# A nanobody against a Bacteroidales PqqD family protein

Target, a PqqD family protein from Bacteroidales: MVRLDGFLFLKYEIIMRINTKFKLRDIAGETIIVNQGTPEADLTRIISLNTSARLLWNELSDKDFLIEDAAEILMEHYSVSEETAKKDATVWVDALKKCGIISAD

Starting nanobody, numbered sequentially: QVQLVETGGGLVQPGGSLKLSCAASGSTSDIKGMGWYRQAPGKQRELVATMFLMGITISEDSVKGRFTISRDNAKNTVYLQMNSLKPEDTAVYYCNAEGFSELGKEYWGQGTQVTVSS

Structure prediction before any mutation:
Amino acid sequence: MVRLDGFLFLKYEIIMRINTKFKLRDIAGETIIVNQGTPEADLTRIISLNTSARLLWNELSDKDFLIEDAAEILMEHYSVSEETAKKDATVWVDALKKCGIISAD
Amino acid sequence: QVQLVETGGGLVQPGGSLKLSCAASGSTSDIKGMGWYRQAPGKQRELVATMFLMGITISEDSVKGRFTISRDNAKNTVYLQMNSLKPEDTAVYYCNAEGFSELGKEYWGQGTQVTVSS
């Protein structure tokens, strides 16, 4: 916890959501994120997910979530420390926020 | 801090191939993703491909199927295999690394020239 000017700042309590217009498709052995609309209208970039990244997507779709929720999912499915799970969850979130797929409030 | 060194650029005929390499050194534990951007004369720098630690790959549609990004974690090195090169791929290719900092810290290499001449 970090206090600034008498306020408590808690970075890990930022609520996030996967934008519902995006879906997963399996194409040629890759899991790809697609816009629910026409693909040619919205896509200049192709985003592929491995097994762990896809797991987080499947578990967190249609939910409001925190970094801690994503980390807990990783710890439930893999033999990883909490430190590693939080770091990996942060990478997953940051990459998808950069692409406009996850919103944070 | 992080330093990035690119190699592998050069002159190649259309249809040819090149493999770019970017080795990271310094505080490499700060890196969450590494990738490649390119800038042709008179154009804005554009993403080519990026690979994050969590196995998320982002690439431009125009290079899909021709360019492949890969990484050797033991060497902290990212590669860009470029096949079926076209004159419009002519550009300076820059290695980029993103750090974990809340301020969005990015690191850039000096760039390597790729020229595809007909």
């Amino acid at each position: 916890m970090v206090r600034l000017d008498g306020f408590l700042f808690l970075k890990y309590e930022i609520i996030m959501r996967i934008n519902t217009k995006f879906k997963l498709r399996d194409i040629a052995g890759e899991t790809i994120i697609v816009n629910q609309g026409t693909p040619e209208a919205d896509l200049t970039r192709i985003i592929s997910l491995n097994t762990s990244a896809r797991l987080l997507w499947n578990e967190l779709s249609d939910k409001d979530f925190l970094i801690e929720d994503a980390a807990e999912i990783l710890m439930e499915h893999y033999s990883v420390s909490e430190e590693t799970a939080k770091k990996d969850a942060t990478v997953w979130v940051d990459a998808l926020k950069k692409c406009g797929i996850i919103s944070a409030d | 801090q992080v330093q990035l060194v690119e190699t592998g650029g050069g002159l190649v005929q259309p249809g040819g191939s090149l493999k770019l390499s970017c080795a990271a050194s310094g505080s490499t534990s700060d890196i969450k993703g590494m990738g490649w951007y390119r800038q042709a004369p008179g154009k804005q720098r554009e993403l080519v491909a990026t690979m994050f630690l969590m196995g998320i790959t982002i690439s431009e549609d125009s290079v899909k199927g021709r360019f492949t990004i890969s990484r050797d974690n033991a060497k902290n090195t990212v590669y860009l295999q470029m096949n079926s090169l076209k004159p419009e791929d002519t550009a300076v290719y820059y290695c980029n690394a993103e750090g974990f900092s809340e301020l969005g810290k990015e690191y850039w290499g000096q760039g390597t020239q790729v020229t595809v001449s007909s």

All structures and effects on binding were computed rather than measured.

1. Thr57→Glu changed a CDR2 residue whose backbone hydrogen-bonded to that of target Ser48. The variant's predicted affinity was roughly maintained, and the edit was not kept. Glutamate made the same bond, which probably depended little on the side chain.

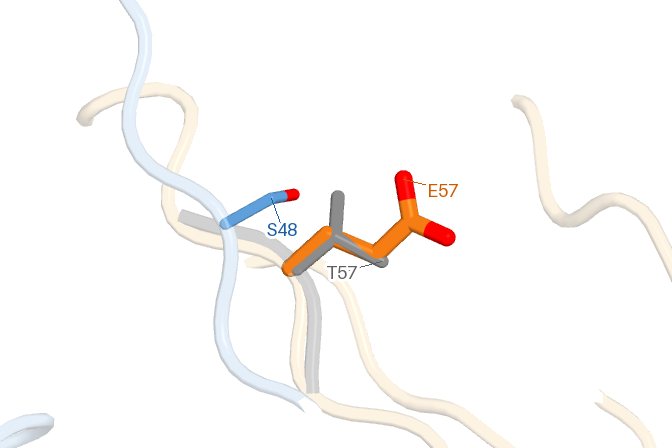
Thr57→Glu beside target Ser48, with the old side chain gray, the new one orange and target residues blue. Only one of the repeated predictions is pictured each time, with dashes for its possible hydrogen bonds; the text counts only contacts that most of the models share.

2. Gly55→Pro altered a CDR2 residue that shared a backbone hydrogen bond with target Asn50. With this edit, the binder was expected to bind far less tightly. No reliable complex emerged. Proline lacks an amide hydrogen and restricts the backbone, and either property could have disrupted this pairing.

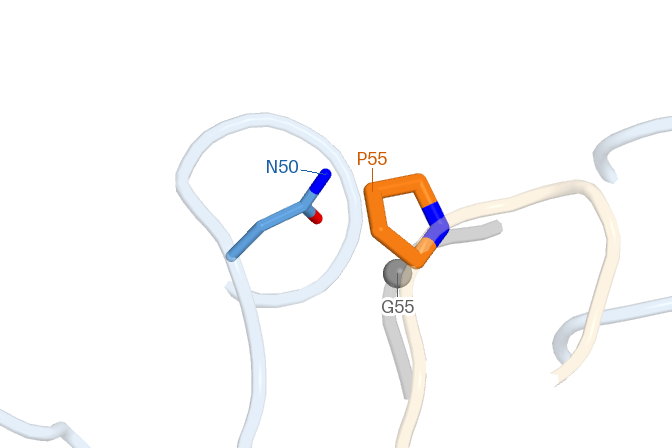
Gly55→Pro beside target Asn50.

3. Met54→Thr shortened a CDR2 side chain that lay against target Ser52, Ala53, Asp88, Val91 and Trp92, while its backbone bonded to Asn50. The edit was predicted to be strongly affinity-reducing. The binder could not be placed with confidence; threonine's branching close to the backbone may have suited this site poorly.

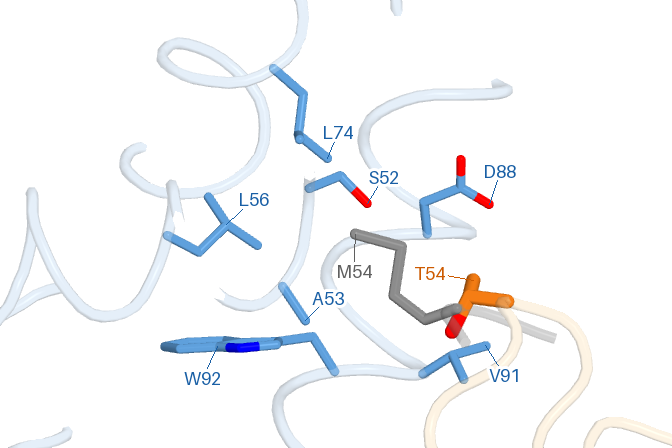
Met54→Thr among target Ser52, Ala53, Asp88, Val91 and Trp92.

4. Ile58→Phe/Glu102→Thr changed a CDR2 residue resting on target Arg45, Ile47 and Cys99, and a CDR3 residue grazing target Lys11. As a result, predicted affinity fell sharply. The binding mode became uncertain. Crowding by the phenyl ring was plausible, but neither edit was tested alone.

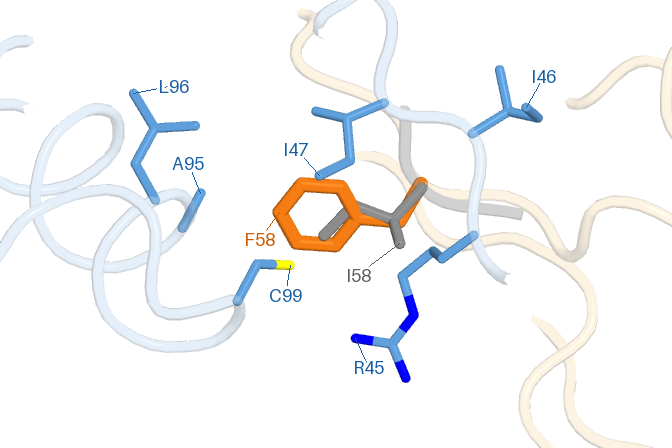
Ile58→Phe near target Arg45, Ile47 and Cys99.

5. Ser59→Thr added a methyl group to a CDR2 residue paired, backbone to backbone, with target Ile46. The variant's computed affinity increased, and it became the running best. The bond persisted, although binder Asp61 lost its packing against Ile46. Threonine's preference for extended strands may have steadied the pairing.

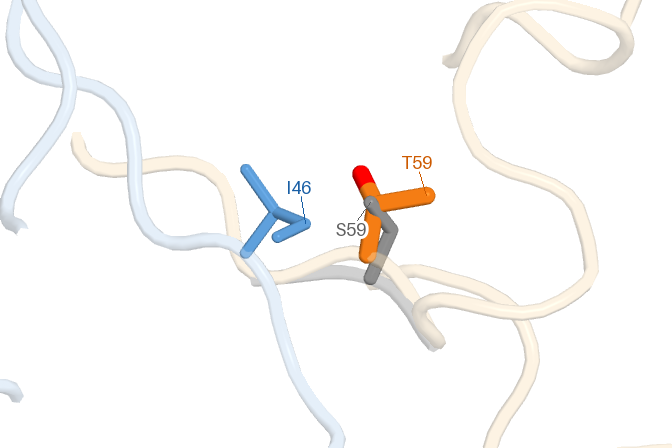
Ser59→Thr beside target Ile46.

6. Gly55→Asn/Thr57→Ser replaced the backbone partners of target Asn50 and Ser48, respectively. With these edits, the binder was expected to bind much more weakly. No dependable pose was found. Since position 57 had accepted glutamate, the loss of glycine was the likelier cause, though this variant could not establish it.

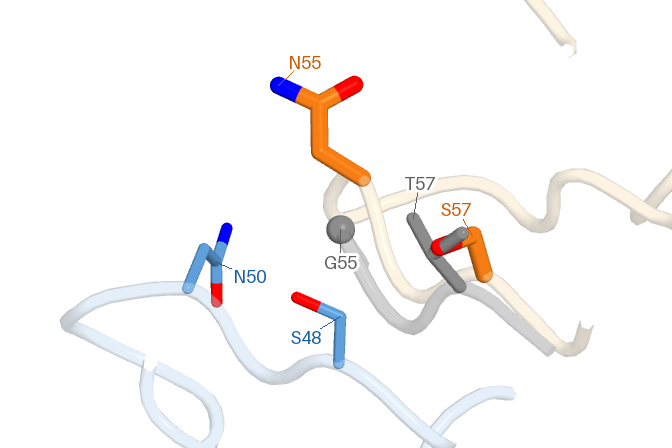
Gly55→Asn/Thr57→Ser beside target Asn50 and Ser48.

7. Ser29→Gly/Phe52→Tyr changed a CDR1 residue that only brushed target Lys87 and a CDR2 ring lying on target Val91 and Ala95. The pair was predicted to be affinity-enhancing, and both edits entered the running best. The Gly29 backbone hydrogen-bonded to Lys87, Tyr52 packed against Ala95, and binder Ile56 reached target Leu96. Glycine's flexibility may have allowed the new bond, but the credit could not be assigned to either edit.

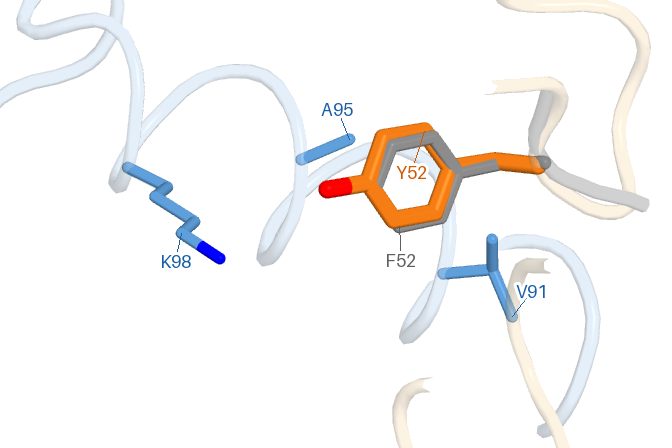
Phe52→Tyr near target Val91, Ala95 and Lys98.

8. Leu53→Ile reshaped a CDR2 side chain in contact with target Val91. Predicted affinity held about level, and the running best stood. Isoleucine kept the contact, and binder Tyr52 also met Val91. The two similarly hydrophobic isomers appeared interchangeable here.

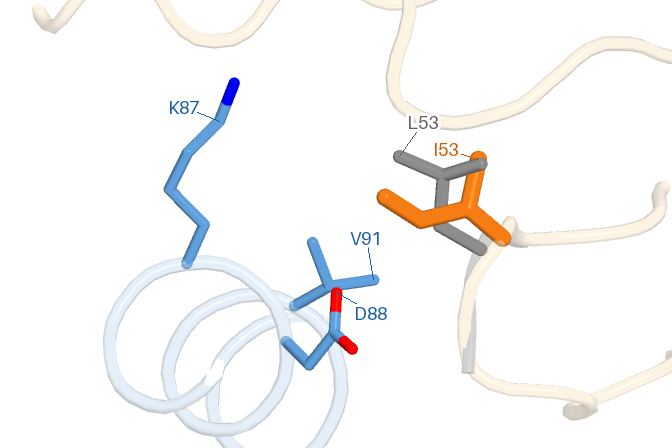
Leu53→Ile near target Lys87, Asp88 and Val91.

9. Gly55→Gln put a polar side chain on the backbone partner of target Asn50. The variant's modelled affinity decreased. Glutamine packed against Asn50 but lost the backbone bond, and binder Met54 bonded to Asn50 instead. Binder Ile56 also left target Leu96, suggesting that the loop had shifted to accommodate the side chain.

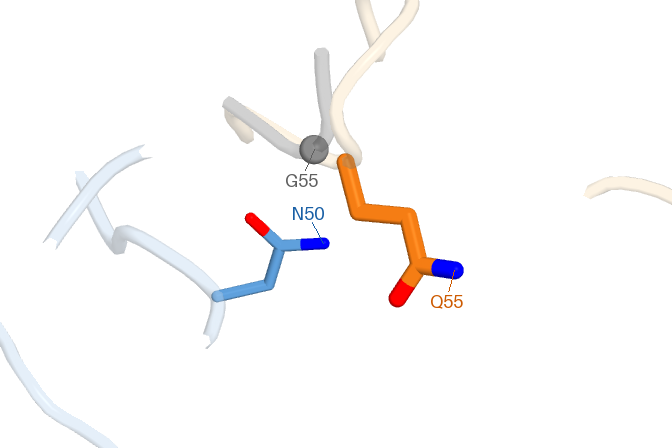
Gly55→Gln beside target Asn50.

10. Met54→Gly removed a side chain that by now touched target Ser52, Leu56, Leu74, Asp88, Val91 and Trp92. With this edit, the binder was expected to bind more tightly, and the variant became the running best. Gly54 only skimmed target Asn50, Ala53, Asp88 and Trp92; binder Tyr52 gained contact with Val91, while Ile58 lost target Ile47. These contacts did not explain the gain. Glycine may have let the loop adopt a relaxed turn less accessible to methionine or threonine.

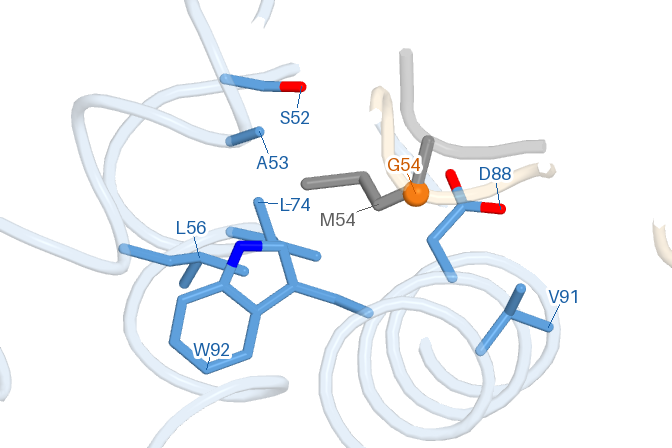
Met54→Gly among target Ser52, Leu56, Leu74, Asp88, Val91 and Trp92.

11. Leu53→Tyr placed an aromatic ring where leucine had leaned on target Val91. The edit was computed to be roughly affinity-neutral and was not adopted. Tyrosine made only glancing contact with target Asp88 and Val91, so leucine's packing had probably contributed little.

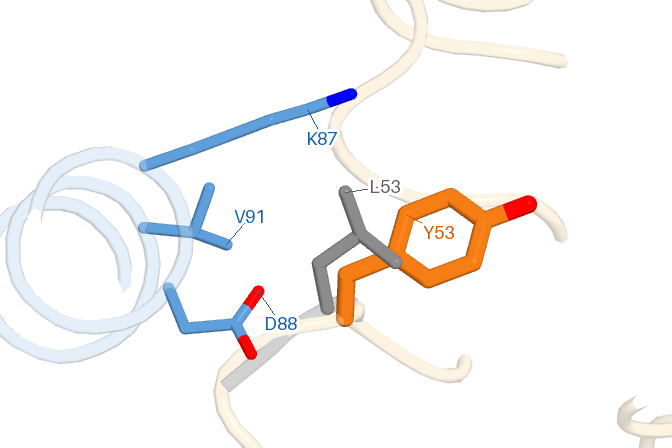
Leu53→Tyr near target Asp88 and Val91.

12. Leu53→Trp brought a still larger ring to the same contact with target Val91. Predicted affinity changed little, and leucine stayed. Tryptophan merely brushed target Asp88 and Val91, while binder Glu60 gained contact with target Thr44. The extra bulk was presumably accommodated toward solvent.

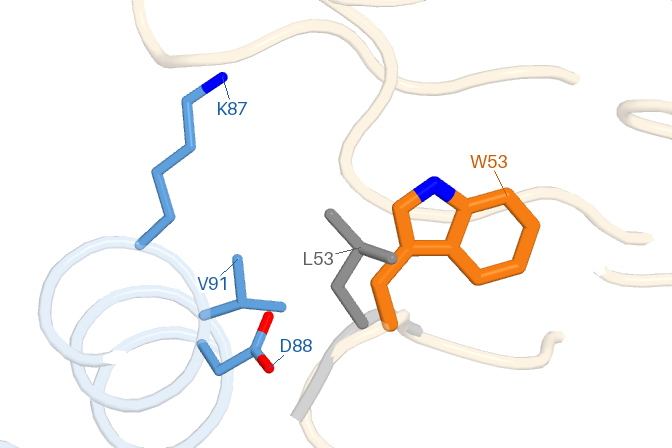
Leu53→Trp near target Asp88 and Val91.

13. Tyr52→Trp enlarged the CDR2 ring that rested on target Val91. The variant's predicted affinity dropped steeply. Tryptophan touched more of the target helix, spanning Val91, Ala95 and Lys98, so lost packing was not an evident cause. The indole may have been too large for a space that accepted phenylalanine and tyrosine.

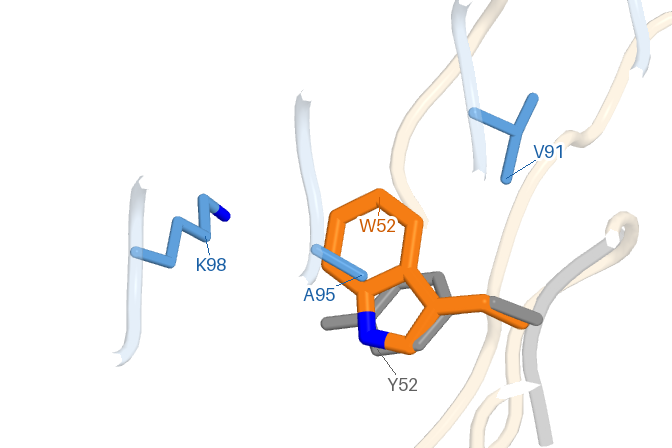
Tyr52→Trp against target Val91, Ala95 and Lys98.

14. Leu53→Thr substituted a small polar residue for the leucine on target Val91. With this edit, the binder was expected to bind about as tightly, and the running best was unchanged. Threonine made little contact with target Asp88 or Val91. Tolerance of such different side chains suggested that position 53 was peripheral.

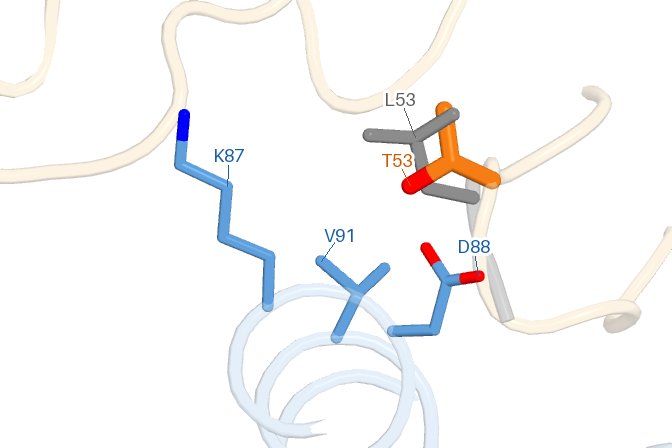
Leu53→Thr near target Asp88 and Val91.

15. Gly55→Lys introduced a long, positively charged side chain at the backbone bond to target Asn50. The edit was predicted to be strongly affinity-reducing. Lysine kept that bond, hydrogen-bonded to target Ser52 and formed a salt bridge with Asp88. Binder Ile58 gained target Ile47 and Cys99, while Lys32 lost Val91. Loop strain and the cost of stripping water from charged groups may have outweighed the added interactions.

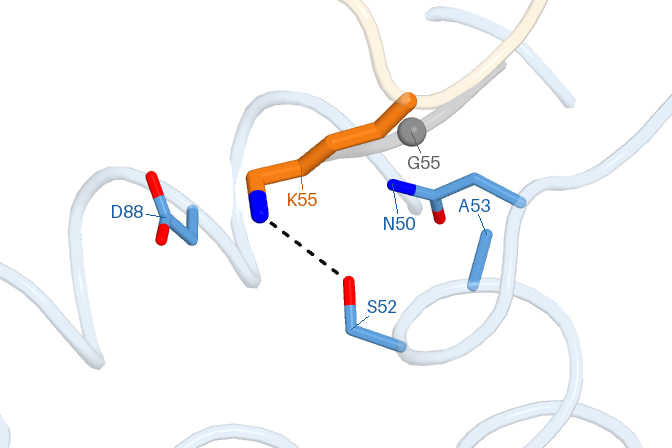
Gly55→Lys among target Asn50, Ser52, Ala53 and Asp88.

16. Gly55→Tyr set an aromatic residue at that same link to target Asn50. As a result, computed affinity decreased. Tyrosine retained the backbone bond, packed against target Ser52 and Asp88, and hydrogen-bonded to Asp88; binder Lys32 again lost Val91. Every replacement of Gly55 had fared worse, whatever its chemistry, which pointed to a need for glycine's small size or backbone freedom.

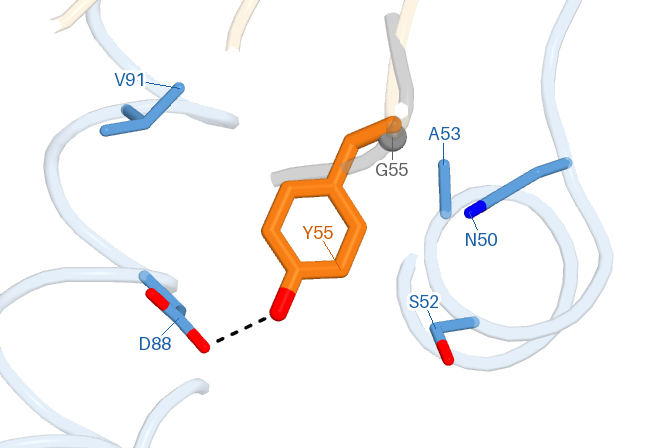
Gly55→Tyr among target Asn50, Ser52, Asp88 and Val91.

17. Tyr52→Asp/Gly54→Asn replaced the ring on target Val91 and the glycine skimming target Asn50, Ala53, Asp88 and Trp92. The variant's predicted affinity was far lower. No convincing complex was obtained. A charge beside a hydrophobic patch and a less flexible turn were both plausible causes, and they could not be separated.

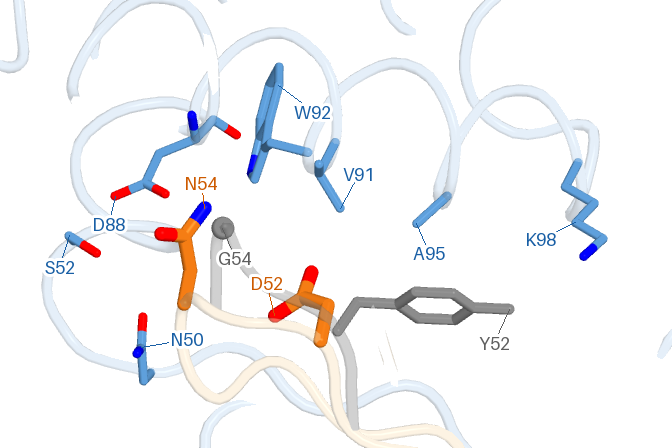
Tyr52→Asp/Gly54→Asn laid onto the running best's pose, near target Asn50, Asp88, Val91 and Trp92.

18. Lys32→Phe changed a CDR1 residue that lay against target Val91 and, in the starting design, had formed a salt bridge with Asp94. With this edit, the binder was expected to bind far less tightly. Phenylalanine contacted target Val91, Asp94, Ala95 and Lys98, but binder Tyr52 lost its hold on Val91. The ring may have competed with Tyr52, and it offered no charge to complement Asp94.

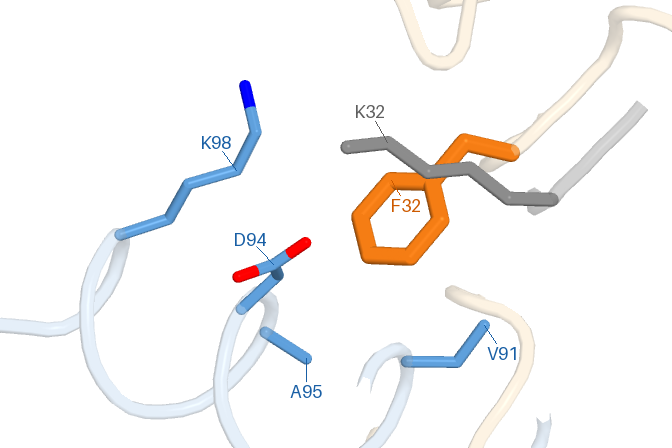
Lys32→Phe against target Val91, Asp94, Ala95 and Lys98.

19. Thr59→Gly/Phe100→Tyr altered the backbone partner of target Ile46 and a CDR3 ring lying on target Lys87 and Val91. The pair was predicted to be affinity-reducing. Both positions kept their contacts, and binder Ile58 and Asp61 regained target Ile47 and Ile46, respectively, so contacts offered no explanation. Glycine may have loosened the strand, consistent with threonine's earlier advantage over serine, but the new hydroxyl at position 100 could also have contributed.

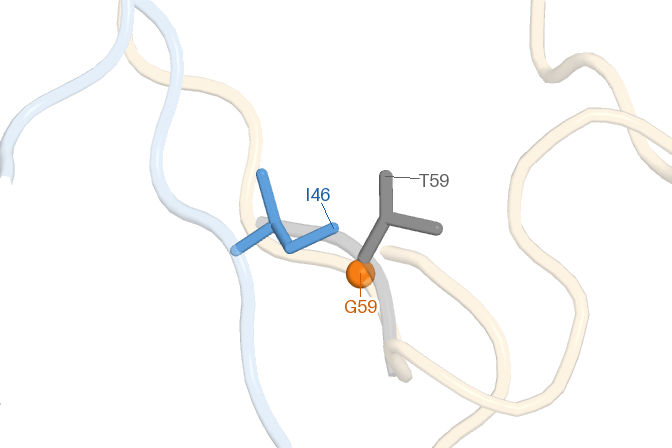
Thr59→Gly beside target Ile46.

The best design overall was variant 10, which carried Ser29→Gly/Phe52→Tyr/Met54→Gly/Ser59→Thr and was predicted to bind far more tightly than the starting nanobody.

Final sequence: QVQLVETGGGLVQPGGSLKLSCAASGSTGDIKGMGWYRQAPGKQRELVATMYLGGITITEDSVKGRFTISRDNAKNTVYLQMNSLKPEDTAVYYCNAEGFSELGKEYWGQGTQVTVSS

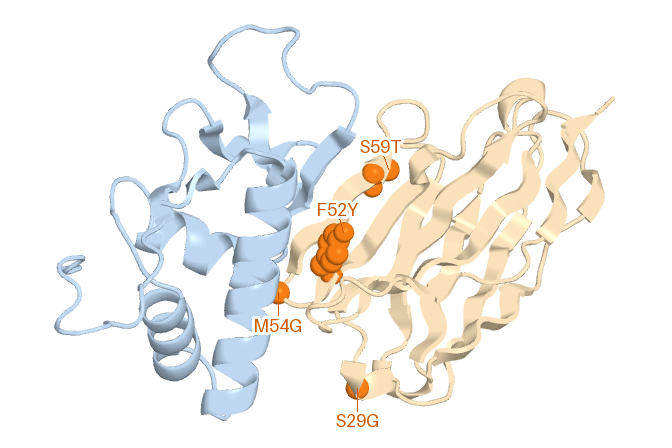
The final complex, with the target pale blue, the binder pale orange and side chains that differ from the start as orange spheres.

The predictions favored a binder that paired its backbone with the target's strand and flanking loops: Gly55 with target Asn50, Thr57 with Ser48, Thr59 with Ile46 and Asp61 with Thr44. This arrangement did best with glycine at binder positions 54 and 55 and a strand-forming threonine at 59. Position 57 also accepted glutamate, and position 53 tolerated every residue tried.

On the target's helix, the models favored moderately sized hydrophobic groups. Binder Tyr52, Phe100 and Lys32 gathered around target Val91, while Ile56 covered Leu49, Trp92, Ala95 and Leu96. Binder Leu47 and Ile58 rested on target Arg45 in the strand. Polar links completed the interface, from the binder's Gly29 backbone to target Lys87, from Lys64 to Glu30 and from Glu98 to Lys98, although their individual contributions were not isolated.

The predictions argued against replacing binder Gly55, and against threonine at 54, tryptophan at 52 and phenylalanine at 32. On this target, additional contacts often came with weaker predicted binding, and leaving CDR2 room to lie along the strand appeared to matter more.